# Side-chain swaps in a minibinder against an ArsR family regulator

The target was a bacterial DNA-binding transcriptional regulator of the ArsR family.

Target sequence: MTPSLSAPTEVGGLHRCAEQGPEESRPAEARDRLLRAEEASRLADLFRLLGDPTRAQLLYALLESGELCVCDLASVVEVTDTAVSHALRLLRTAGIVTSRRSGRMIYYRLADAHVRMLLDLSREHLRHELPRHEHFTAYPVEGA

Starting binder sequence: SSEDRAVISAFIFAKALYIALMLDPGLSPEEKAEIERRFDEDMRAFKRWLRERGLLKKFRYLQ

Folding the sequences together gives this model.
């Protein structure tokens, strides 16, 4: 014999309302637009990588010159060859710079046009007055 | 203006997210291709926005 489900009542107080806020009850579309934990980790790693003054200086030296070897980078940024080599290894492992060998020399460059664009935009944004436009207020990431 | 700075700041963050996603080995080639198509459209629109304001020339690497 199973009691009816009619007795939800005398346990004290108010029920918690359904806590189905947008974060928990939104359709799968909303969940698809949120950063997944792995994506958030990758983005955070990128910002930590770019958030170092020495690495930033190296990246902008490469932006200006195109390609440079370790010795030239060390001279331009005024740090040791060892510090430059360490920073470049981190940047290369992350895919932000690439290298090529030419004889006994290794030359470093920014990995692609998107890295160059990011650095270019960031520097000029700090330094100049900019007009407005609404076409770029969000970028969609569909299917990701 | 502050609104214009907001537009460019938003695009800077979008570009950073694009780079982070393209470097993520957990994304399939199909997912990366779709992300690339969407960001290419956004890049073209942003370049047009800059050109209309005479600003594109200041960004040497957006050509």
């Amino acid at each position: 014999m199973t009691p009816s489900l009619s007795a939800p009542t005398e346990v004290g107080g108010l029920h918690r309302c359904a806590e189905q806020g947008p974060e928990e009850s939104r359709p799968a579309e909303a969940r698809d637009r949120l950063l997944r934990a792995e994506e958030a980790s990758r983005l955070a790693d990128l910002f930590r990588l770019l958030g170092d003054p020495t690495r930033a200086q190296l990246l902008y030296a490469l932006l200006e010159s195109g390609e440079l070897c370790v010795c030239d980078l060390a001279s331009v940024v005024e740090v040791t060859d060892t510090a430059v080599s360490h920073a470049l290894r981190l940047l290369r492992t992350a895919g932000i710079v690439t290298s090529r060998r030419s004889g006994r020399m290794i030359y470093y460059r920014l990995a692609d046009a998107h890295v160059r664009m990011l650095l270019d935009l960031s520097r000029e944004h700090l330094r100049h007055e900019l007009p407005r436009h609404e076409h770029f207020t969000a970028y969609p990431v569909e299917g990701a | 203006s502050s609104e214009d700075r907001a537009v460019i700041s938003a695009f800077i963050f979008a570009k950073a997210l694009y780079i982070a996603l393209m470097l993520d080995p957990g994304l399939s080639p199909e997912e990366k291709a779709e992300i690339e198509r969407r960001f290419d459209e956004d890049m073209r629109a942003f370049k047009r926005w800059l050109r209309e304001r005479g600003l594109l020339k200041k960004f040497r690497y957006l050509q």

All structures and binding effects were computed rather than measured, and may be mistaken.

## A45K/R53F

The A45K/R53F mutant ranked worse than the starting design. Both positions lay in the binder's second helix, and neither had steadily touched the target. The mutant could not be placed reliably, and the old contacts did not explain why.

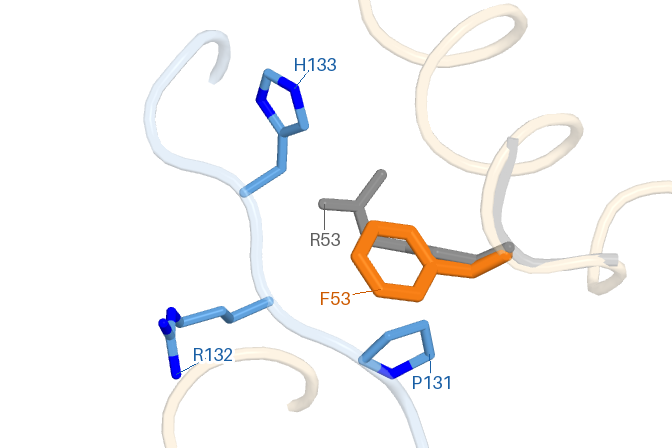
R53F overlaid on the earlier pose near target P131, R132 and H133, with the old side chain gray, the new one orange and target residues blue. Only one of the repeated predictions is pictured each time, with dashes for its possible hydrogen bonds; the discussion ignores those that don't recur across predictions.

## I8D/R53M

I8D/R53M scored far below the starting design. In the binder's first helix, I8 had rested against target H125, whereas binder R53 had no steady partner. No dependable pose emerged. Partly burying a charged aspartate may have been costly, although the swaps were not tested separately.

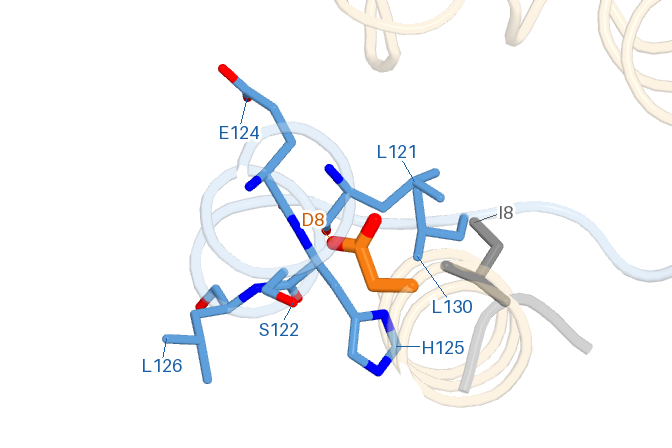
I8D overlaid on the earlier pose near target L121, E124 and H125.

## M43E/K58R

M43E/K58R was predicted to boost binding greatly and became the current lead. In the second helix, E43 kept methionine's contact with target M117. Binder loop residue K58 had only grazed target D120 and E124, but arginine, with its broad guanidinium group, hydrogen-bonded to target H128. The pose also shifted, and binder L17 met target E39. Neither swap could be credited alone.

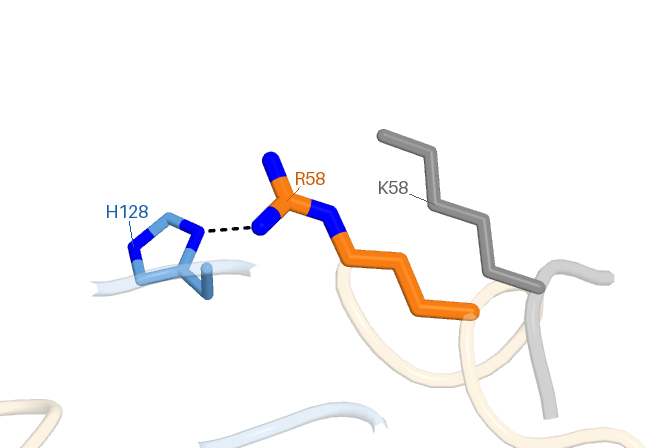
K58R beside target H128.

## A16M/I19S

By the model, A16M/I19S was far less likely to bind than the current lead. In the first helix, A16 had fitted against target F47 and L118, and I19 against target L46, H114, V115 and L118. The mutant's placement was uncertain. Methionine may have crowded this largely hydrophobic patch, while small, polar serine may have left it underfilled.

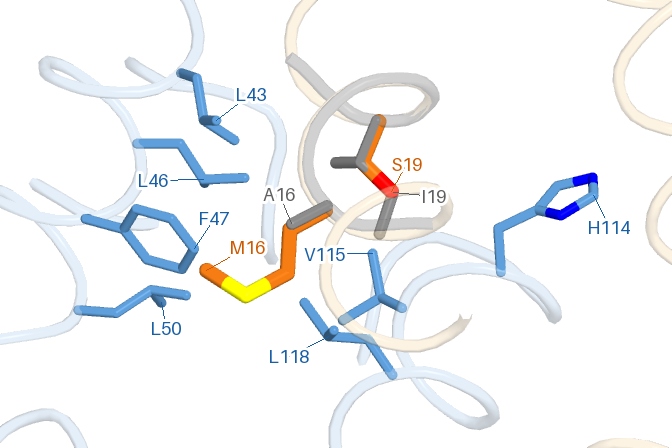
A16M/I19S overlaid on the earlier pose near target L46, F47, V115 and L118.

## I19W/R58S

I19W/R58S ranked far worse than the current lead and yielded no trustworthy pose. Tryptophan was perhaps too bulky for isoleucine's place among target L46, V115 and L118. Serine was probably too short to preserve arginine's hydrogen bond to target H128.

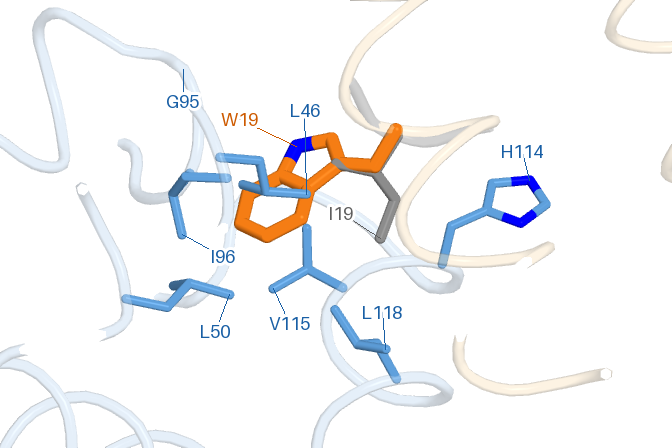
I19W overlaid on the earlier pose near target L46, H114, V115 and L118.

## K15V/L27I

K15V/L27I scored above the current lead and replaced it. In the first helix, valine gave up lysine's packing and hydrogen bond with target H114, kept target L118 and added target M117. A compact nonpolar group plausibly suited these neighbors. Binder loop position 27 remained without a steady contact, though its contribution could not be excluded.

Elsewhere, binder F11, F13 and F39 gained contacts with target M117, L43 and H114, respectively, while binder L23 and E43 loosened from target I96 and M117.

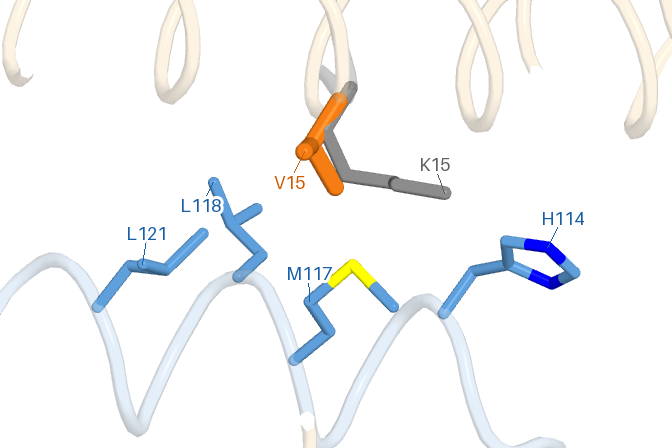
K15V beside target H114, M117, L118 and L121.

## I19F/L62N

A large drop in binding was predicted for I19F/L62N, whose pose remained unresolved. Like tryptophan, phenylalanine may have fitted poorly where binder I19 had sat. At the binder's tail, polar asparagine also replaced a leucine that had touched target M117, so either swap could have been responsible.

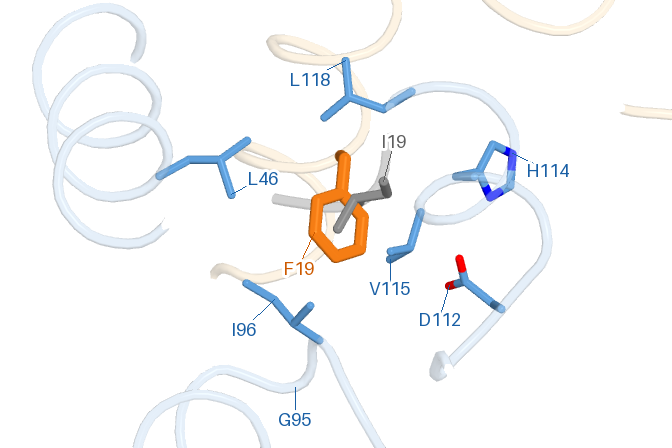
I19F beside target L46, H114, V115 and L118.

## L17Y/K57H

The L17Y/K57H mutant ranked worse than the current lead. Tyrosine in the first helix retained leucine's contact with target L35 and added a hydrogen bond to target E39, while binder loop position 57 stayed unengaged. However, binder A20 lost target L46, a loss of packing that may have outweighed the new bond.

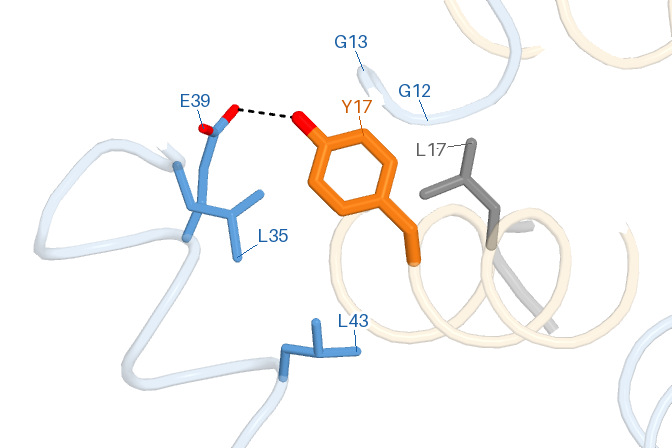
L17Y beside target L35, E39 and L43.

## A20Q/F59Y

A20Q/F59Y was predicted to diminish binding. In the first helix, A20 had nestled against target R42, L43 and L46. Glutamine hydrogen-bonded to the backbone of target R42 but lost L43, and binder I19 lost target L46, suggesting that the longer side chain disturbed the fit. In the binder's tail, Y59 kept phenylalanine's contacts with target L121 and E124 and added D120.

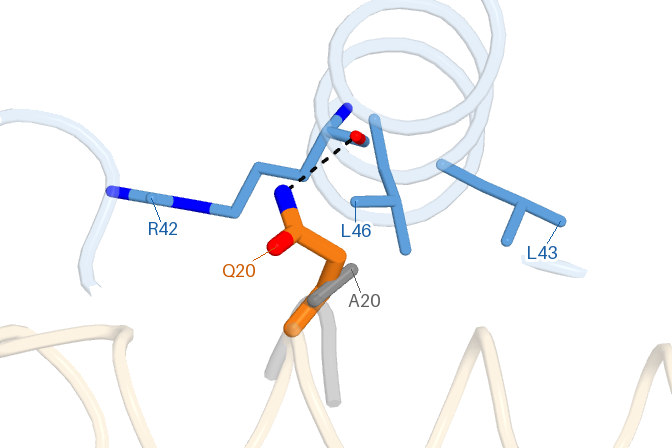
A20Q beside target R42, L43 and L46.

## F11R/A16L

F11R/A16L scored far below the current lead, with no reliable placement. In the first helix, F11 had covered target M117 and L121, and A16 had touched target F47. Arginine presumably suited that nonpolar surface poorly, and leucine may have needed more room than was available.

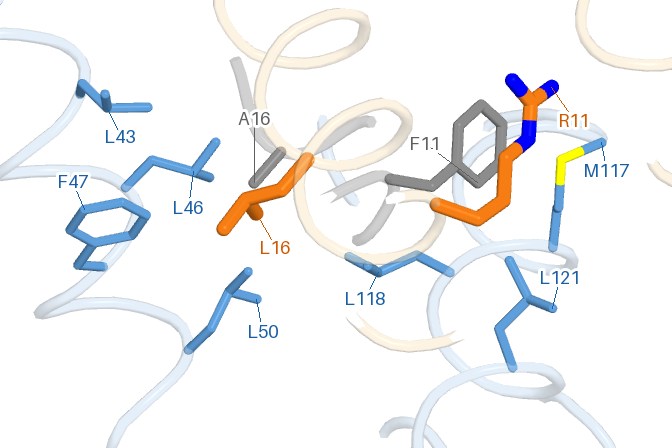
F11R/A16L beside target F47, M117, L118 and L121.

## R5A/L23T

R5A/L23T ranked about level with the current lead and was not kept. Early in the first helix, alanine lost arginine's salt bridge to target E129 and most of its contact with H125. At the helix's other end, threonine traded leucine's contact with target G95 for hydrogen bonding to target R42, which binder A20 also engaged through a backbone hydrogen bond. Gains and losses may have cancelled.

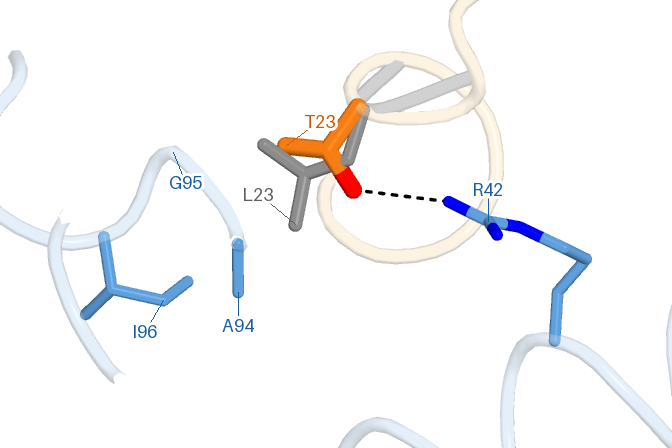
L23T beside target R42, A94, G95 and I96.

## A16V/L17M

The model rated A16V/L17M much less likely to bind. Valine kept target F47 and added L118, while methionine touched target L43 in place of L35. These contacts did not explain so large a decline, although every mutant that enlarged binder A16 fared badly, hinting at limited space.

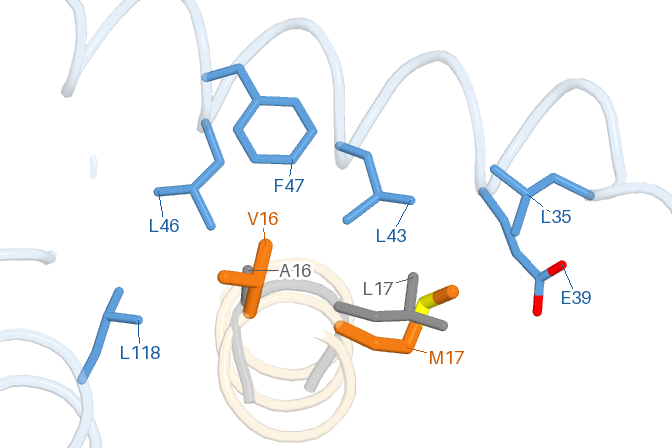
A16V/L17M beside target L35, L43, F47 and L118.

## E43I/R58S

E43I/R58S scored below the current lead. Isoleucine settled against target M117, which glutamate had only brushed, but binder F11 lost that same partner. Binder R58 had lightly touched target E124 and H128 in this lead, and serine retained only the faint E124 contact. The added hydrophobic group thus seemed to redistribute packing more than extend it.

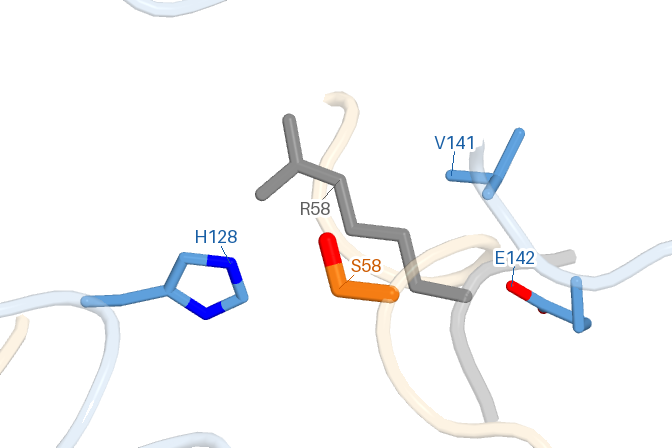
R58S beside target H128, V141 and E142.

## L17F/A20P

L17F/A20P was predicted to diminish binding sharply. Phenylalanine kept target L35 and added E39, while proline kept target R42 and L46 but lost L43. Binder F13 and I19 also lost target L43 and L46, respectively. Proline lacks a backbone amide hydrogen and may have distorted the first helix.

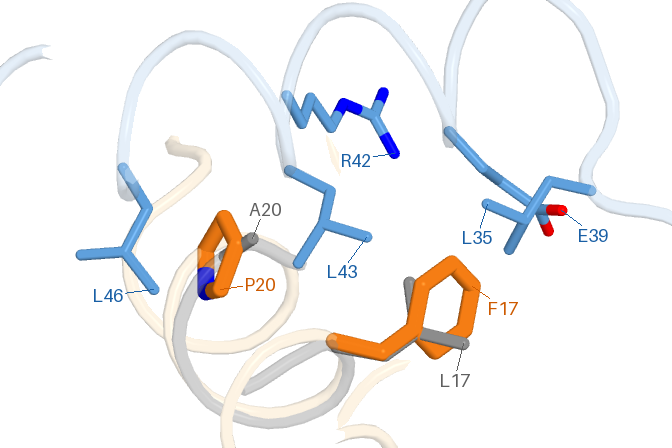
L17F/A20P beside target L35, E39, R42, L43 and L46.

## E36R/L62F

E36R/L62F ranked better and became the current lead. Position 36, in the second helix, had no steady target contact before or after. Binder F62 gave up leucine's contact with target M117 and merely skimmed L121. Its neighbor Y61 exchanged target L63 for A113 and M117, and binder E43 regained target M117. The benefit may therefore have been indirect, through repacking of the tail.

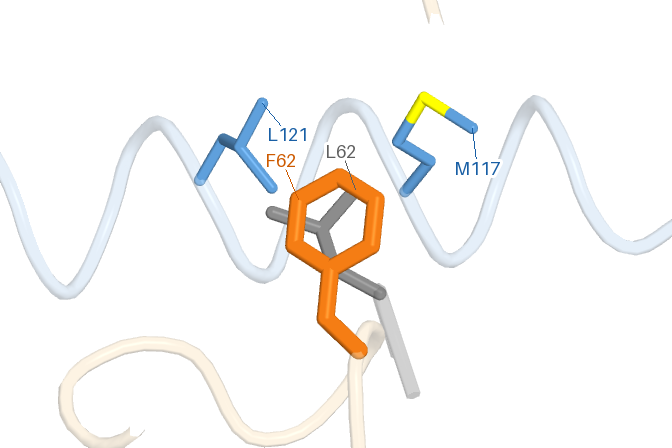
L62F beside target M117 and L121.

## F11M/L17M

F11M/L17M left predicted binding about unchanged and was set aside. Binder M11 preserved contacts with target M117 and L121, and M17 kept target L35 and L43 while adding E39. Binder V15 and A16 picked up target H114 and L118, respectively. Flexible, nonpolar methionine appeared an adequate substitute at both positions.

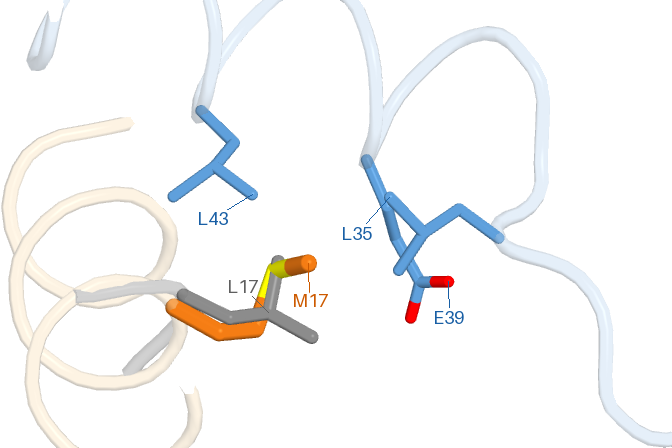
L17M beside target L35, E39 and L43.

## L23T/R58H

L23T/R58H scored far below the current lead. Threonine stayed against target G95, without the bonds to target R42 seen earlier, and binder A20 lost target L43. Histidine lost arginine's hydrogen bond to target H128 and scarcely reached E124. Its shorter reach was a plausible cause, but threonine could have contributed too.

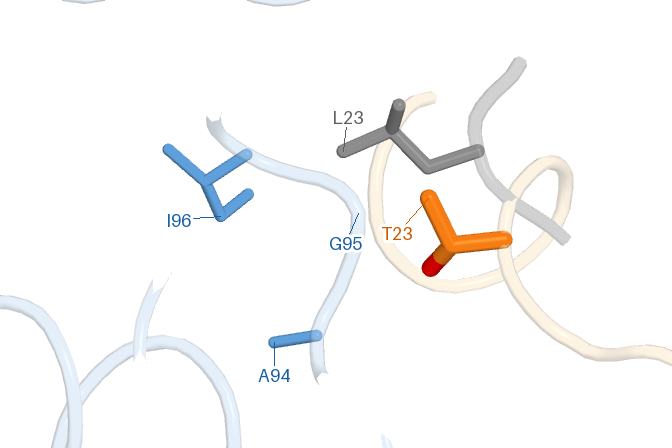
L23T beside target A94, G95 and I96.

## The final design and the target's preferences

The best design carried K15V/L27I/E36R/M43E/K58R/L62F and ranked far better than the start, with a confidently predicted interface.

Final binder sequence: SSEDRAVISAFIFAVALYIALMLDPGISPEEKAEIRRRFDEDERAFKRWLRERGLLKRFRYFQ

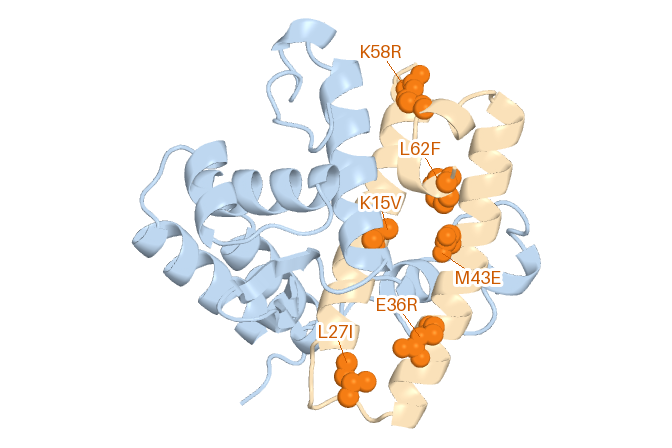
The final complex, with the target pale blue, the binder pale orange and side chains that differ from the start as orange spheres.

The predictions favored a largely nonpolar face on the binder's first helix, laid across target L35, L43, L46, F47, M117, L118 and L121. That face combined small alanines at 16 and 20, branched V15 and I19, and larger hydrophobic groups at 11 and 17, where methionine also served. Binder I8, I12 and F13 extended it, although the last two were never varied.

Around this core, the favored design paired binder R5 with target E129, S9 with target H125, and a long arginine at 58 with target H128. In the tail, binder F59 and Y61 supplied aromatic packing, and R60 formed a salt bridge to target E64.

Because swaps came in pairs, single-position preferences remained inferences. The predictions disfavored mutants that put charge at binder position 8 or 11, enlarged A16, replaced I19 with serine or an aromatic residue, put glutamine or proline at 20, or shortened R58. They favored preserving the close hydrophobic fit around target L46 over adding hydrogen bonds at its expense.